Interviewer: What chemical problem does this site pose?

Designer: The target, a DUF4352 domain-containing protein from Clostridium botulinum, presents aromatic rings scattered among acidic side chains. A binder has to cover the rings while accommodating the charges beside them. All structures and binding effects discussed here are computed, and none is measured.

Interviewer: The target sequence is: MTLNTPLLVETENGNYNLTIEGARATDNRNEFSEKEVKQVVFLDYTYENVSFDKDDLYIDEYAFQVLDDEGNVLDTYPVYDENRTPKDTPVGGKCKASGTFAVPTDSKNLNVTFVRGSQKVAKIIVPIN

The starting design, a 63-residue minibinder, is: DEEEEEEREERMRKLIRMIEIAEEKLPRLEKYMKDGRRDARREYEELLKFYIKLLFKLADIAQ

How do they meet?

Designer: The binder has two helices joined by a loop. Its L15, L54 and K57 gather around the target's F32, its L29, Y32 and E43 lie against Y62, and several of its basic residues pair with target acids. Each mutant is compared with the template, meaning the best design so far.

Interviewer: What does I21Y do in the first helix?

Designer: It gives a predicted loss. Isoleucine rests against the target's Y80, whereas tyrosine gives that up to hydrogen-bond with E61. Although binder M18 and K25 find new contacts, the nonpolar contact with Y80 may be worth more.

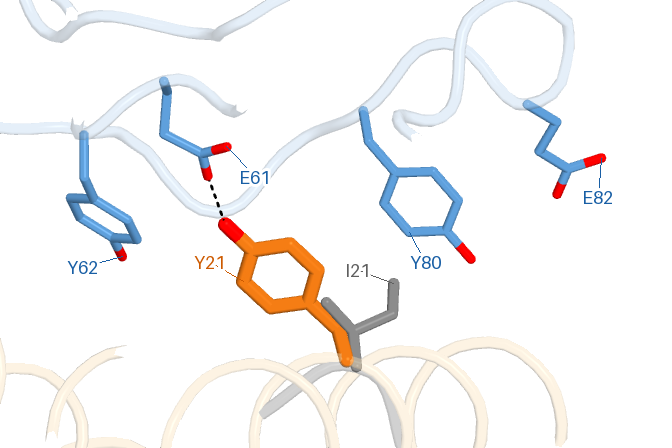
I21Y is shown near target E61, Y62, Y80 and E82, with the old side chain gray, the new one orange and target residues blue. In every panel, a dashed line is a polar contact in that particular model; some don't hold up in repeat predictions, and the text doesn't count them.

Interviewer: And L15I, in the same helix?

Designer: The prediction is essentially unchanged. Both isomers touch the target's F32, so the position of the branch seems unimportant. Leucine stays.

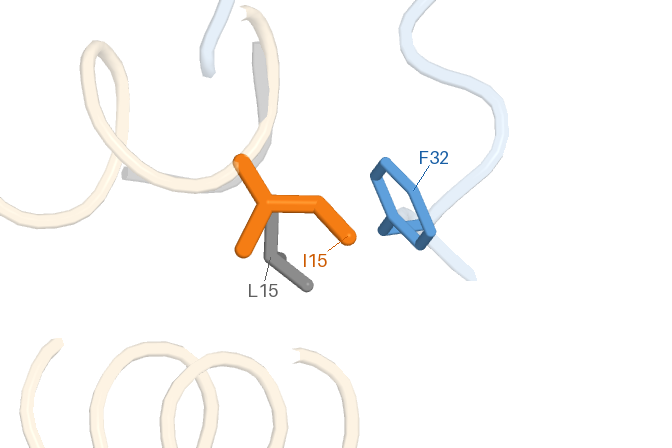
L15I is shown beside target F32.

Interviewer: What about E43D, in the second helix?

Designer: It comes out level in the prediction. Aspartate still meets the target's Y62 and no longer sits close to the like-charged D75, but it remains an acid facing an acidic surface. Small contact changes elsewhere bring no net benefit, and the template stands.

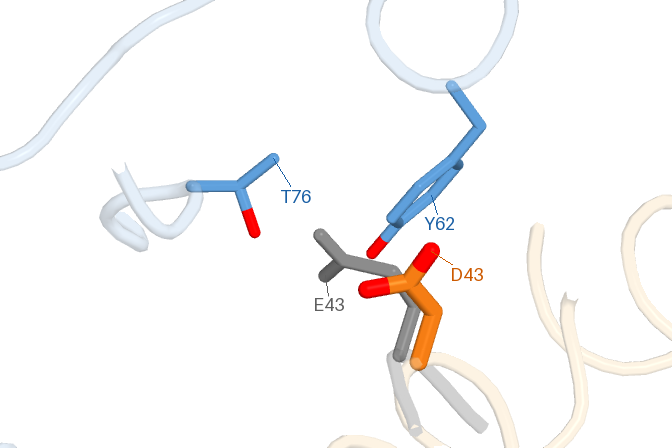
E43D is shown with target Y62 and T76.

Interviewer: How does R37M fare in the loop?

Designer: The predicted effect is neutral. Arginine hydrogen-bonds to the backbone of target Y62, while methionine only grazes that residue. The bond appears dispensable in this template, though arginine is retained.

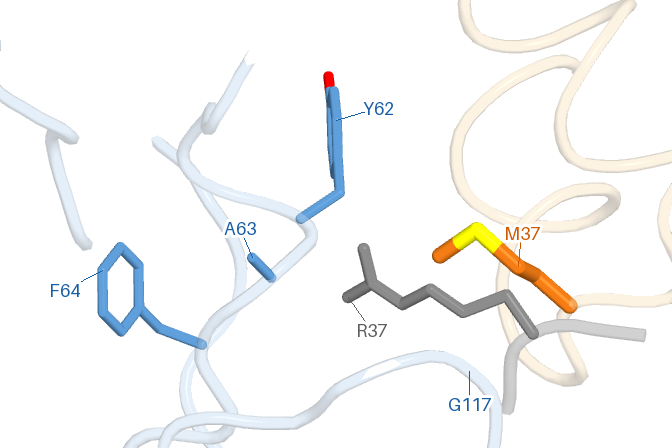
R37M is shown near target Y62, A63, F64 and G117.

Interviewer: What happens with F50Y, in the second helix?

Designer: This mutant is a better predicted binder and becomes the template. Phenylalanine lies against the target's F32, S33 and P78. Tyrosine keeps F32 and P78, and its hydroxyl adds a hydrogen bond to N30. The likely advantage is a polar anchor that preserves most of the ring's contacts.

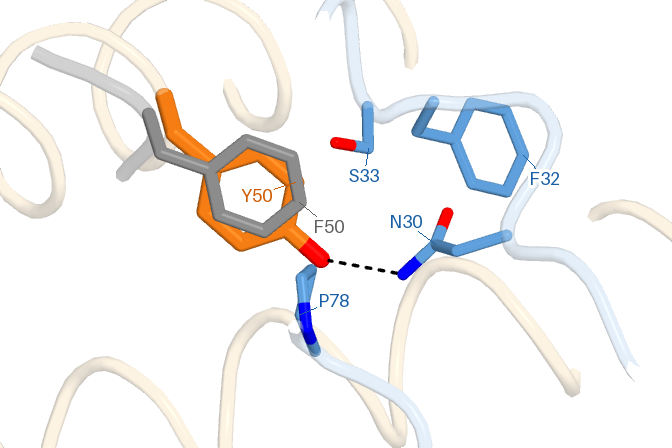
F50Y is shown among target N30, F32, S33 and P78.

Interviewer: And L29Y, in the first helix?

Designer: It brings a large predicted loss. Leucine touches the target's Y62, and tyrosine adds contact and a hydrogen bond with E61. But the binder shifts, parting its L15 from F32 and breaking the salt bridges from its R11 to E31 and K53 to E34. The ring may be too bulky for the original pose.

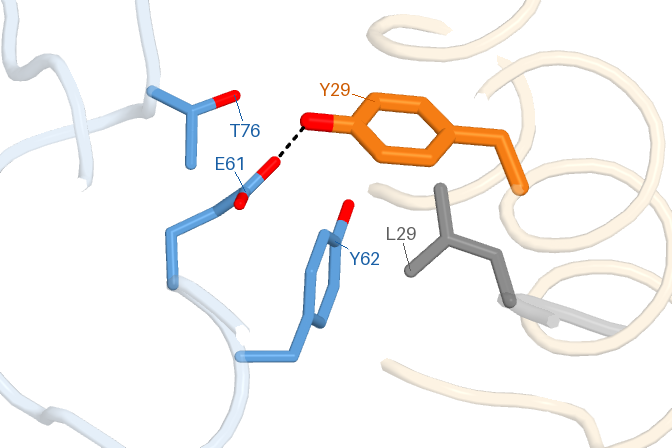
L29Y is shown with target E61, Y62 and T76.

Interviewer: What does K53Y do in the second helix?

Designer: It comes out far behind in the prediction. Lysine runs alongside the target's E34 and forms a salt bridge with it. Tyrosine meets F32 instead, the pose moves, and binder L54 loses its own contact with F32. That charge pair probably helps hold the helix in place.

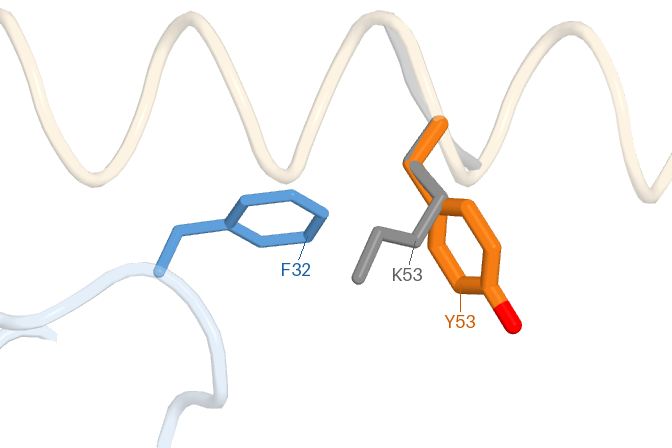
K53Y is shown near target F32, with the old binder laid onto the new pose.

Interviewer: Back at binder position 43, what about E43N?

Designer: The predicted effect is positive, and N43 is carried forward. In the current template, glutamate touches the target's Y62 and hydrogen-bonds to T76, but lies close to D75. Asparagine keeps only the Y62 contact. Since the similarly sized aspartate makes no difference, removing the negative charge probably matters more than shortening the side chain.

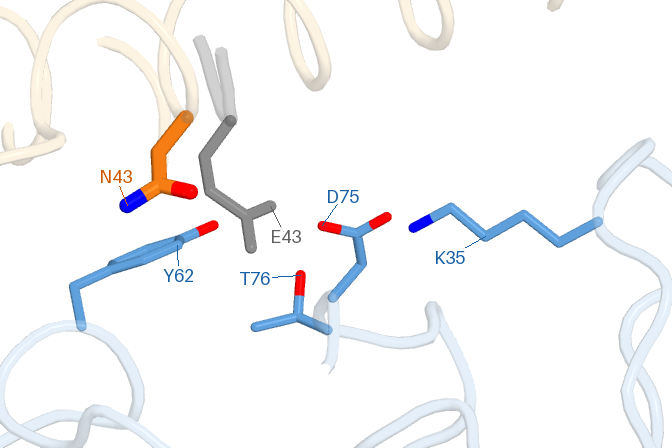
E43N is shown with target K35, Y62, D75 and T76.

Interviewer: How does L29R compare?

Designer: It is much less likely to bind, by the model. Arginine keeps leucine's contact with target Y62 and adds a salt bridge to E61, while binder M18 loses touch with Y80. The contacts alone hardly explain so large a drop, but a long, charged side chain may fit poorly where leucine sits.

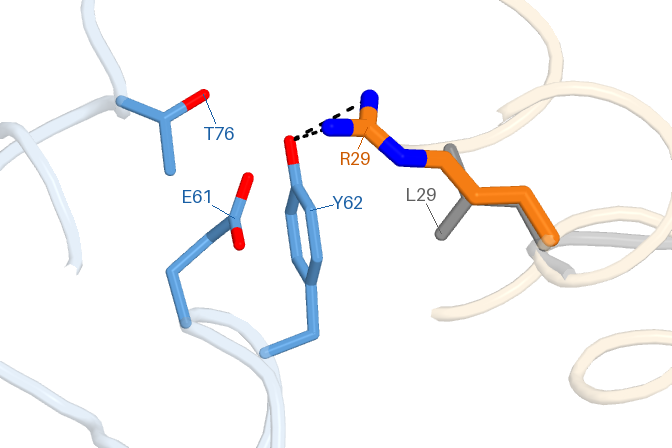
L29R is shown near target E61, Y62 and T76.

Interviewer: And K53R?

Designer: There is no clear predicted change, so lysine stays. Arginine preserves both the side-chain contact and the salt bridge with target E34. Set beside the tyrosine mutant, this suggests that the position needs a long, positive side chain of either kind.

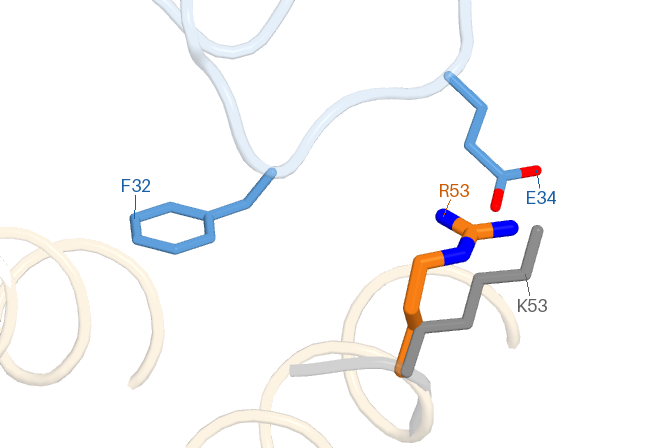
K53R is shown with target F32 and E34.

Interviewer: What about L48F, also in the second helix?

Designer: The prediction stays about the same. Neither side chain makes a lasting contact with the target, so the ring has little to offer the interface and is not adopted.

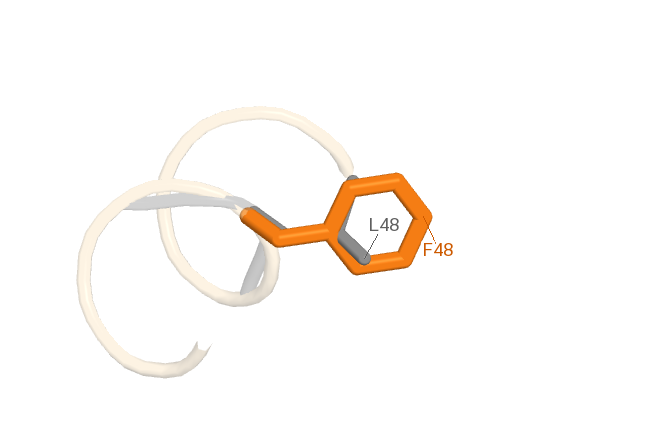
L48F is shown with no target residue close enough to be drawn.

Interviewer: How does E46G fare in that helix?

Designer: It is neither a predicted gain nor a loss, and glutamate remains. Glutamate pairs with the target's K35 but also lies near D75. Glycine removes the attraction and the repulsion together, and they may roughly cancel.

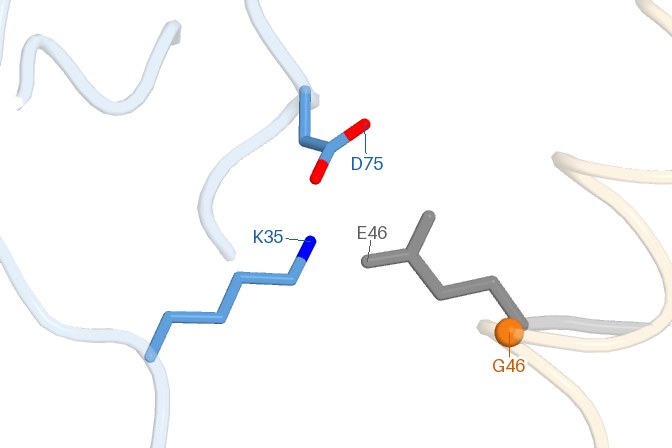
E46G is shown near target K35 and D75.

Interviewer: What does K25H do in the first helix?

Designer: It makes a far poorer predicted binder. Lysine lies against the target's Y80 and forms a salt bridge with E61. Histidine, shorter and mostly uncharged, keeps only Y80. The pose shifts, and although binder R28 picks up D60 and E61, its L15 leaves F32 and its M18 leaves Y80. Lysine's reach and charge seem to help position the whole helix.

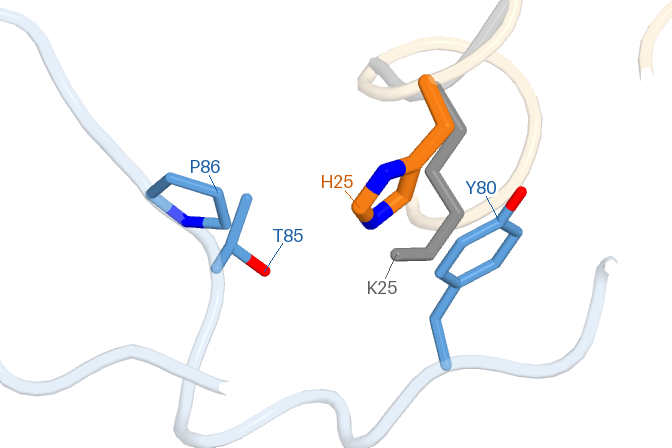
K25H is shown with target Y80, T85 and P86, with the old binder laid onto the new pose.

Interviewer: And L29F?

Designer: It comes out behind in the prediction. Phenylalanine still touches the target's Y62, but binder Y32 no longer does, and binder K25 loses its salt bridge to E61. Tyrosine, arginine and phenylalanine are all larger than leucine, which points to limited room here.

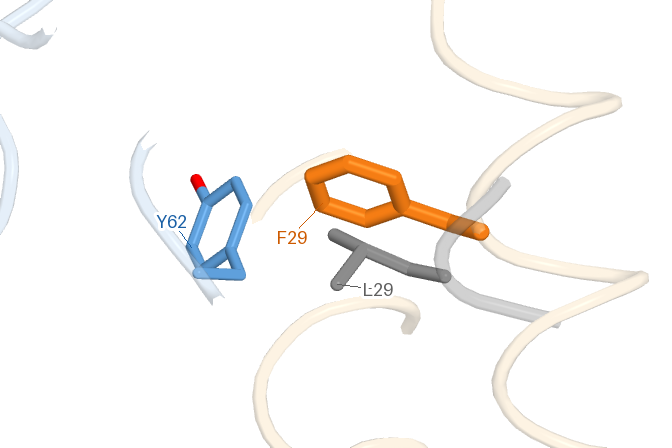
L29F is shown beside target Y62.

Interviewer: What about R38I, in the loop?

Designer: It yields a predicted gain and joins the template. Arginine sits near the target's K120, positive beside positive. Isoleucine instead nestles against V115, S118 and K120, and its backbone hydrogen-bonds to that of G117. Binder R37 also gains V115 and a salt bridge to D60, and binder K25 reaches Y62. Exchanging repulsion for a nonpolar surface plausibly lets the loop settle closer.

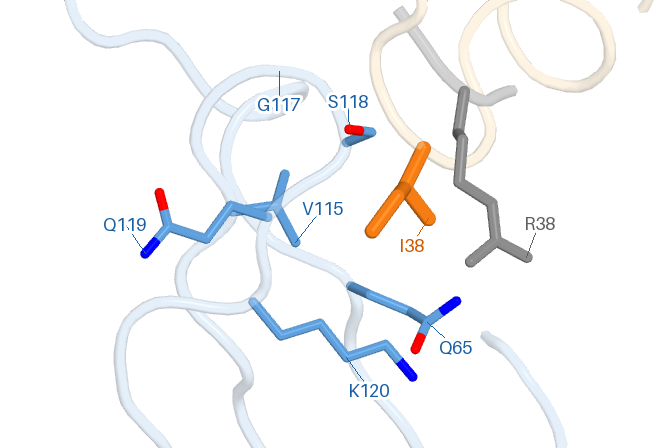
R38I is shown among target Q65, V115, G117, S118, Q119 and K120.

Interviewer: How does L47P fare in the second helix?

Designer: The predicted effect is negative. Both residues only brush the target's Y62, yet binder R37 loses its links to D60 and the Y62 backbone, and binder K25 loses Y62. Proline cannot donate a backbone hydrogen bond, so it may distort the helix and displace residues some distance away.

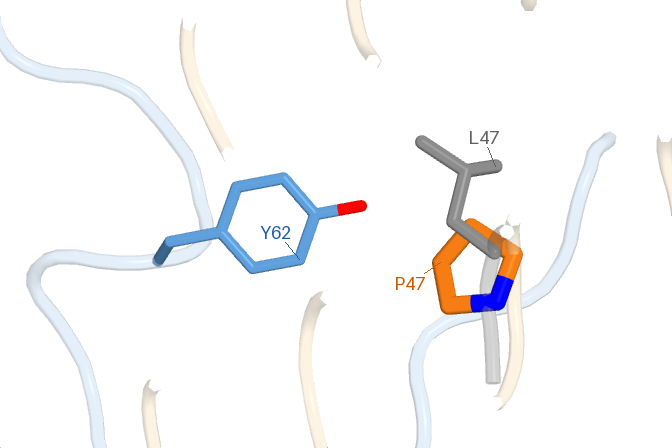
L47P is shown near target Y62.

Interviewer: And K57R, further along that helix?

Designer: The two come out even in the prediction, and lysine is kept. Either residue rests against the target's F32, probably because both offer the ring a long hydrocarbon stem.

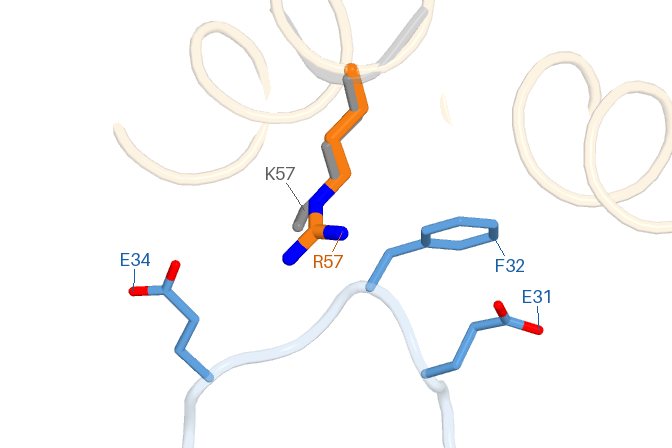
K57R is shown with target E31, F32 and E34.

Interviewer: Which design is best overall?

Designer: The one combining F50Y, E43N and R38I. It is a far better predicted binder than the starting design, and its interface is modelled with confidence. Its sequence is: DEEEEEEREERMRKLIRMIEIAEEKLPRLEKYMKDGRIDARRNYEELLKYYIKLLFKLADIAQ

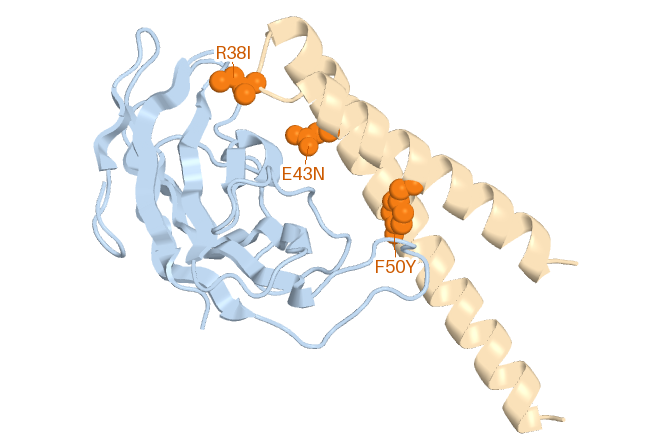
The final complex is shown with the target pale blue, the binder pale orange and the side chains that differ from the start as orange spheres.

Interviewer: So what does this target want from a binder?

Designer: The predictions favor close-fitting cover for its rings. Binder L15, L54 and K57 surround F32, M18 and I21 cover Y80, and L29 and Y32 meet Y62. Leucine is preferred at binder position 29 and isoleucine at 21, while 15 and 57 tolerate close relatives.

They also favor long, positive side chains at particular acids: lysine at binder position 25 for E61, and lysine or arginine at 53 for E34. Elsewhere, the modelled preference is for tyrosine at 50 to reach the target's N30, neutral asparagine at 43 near D75, and nonpolar isoleucine at 38 beside V115 and K120.

The things to avoid, by the model, are extra bulk at 21 or 29, losing the charge at 25 or 53, proline within the second helix, and like charges facing the target at 38 or 43. A new hydrogen bond or salt bridge is expected to help only if the surrounding interface stays in place.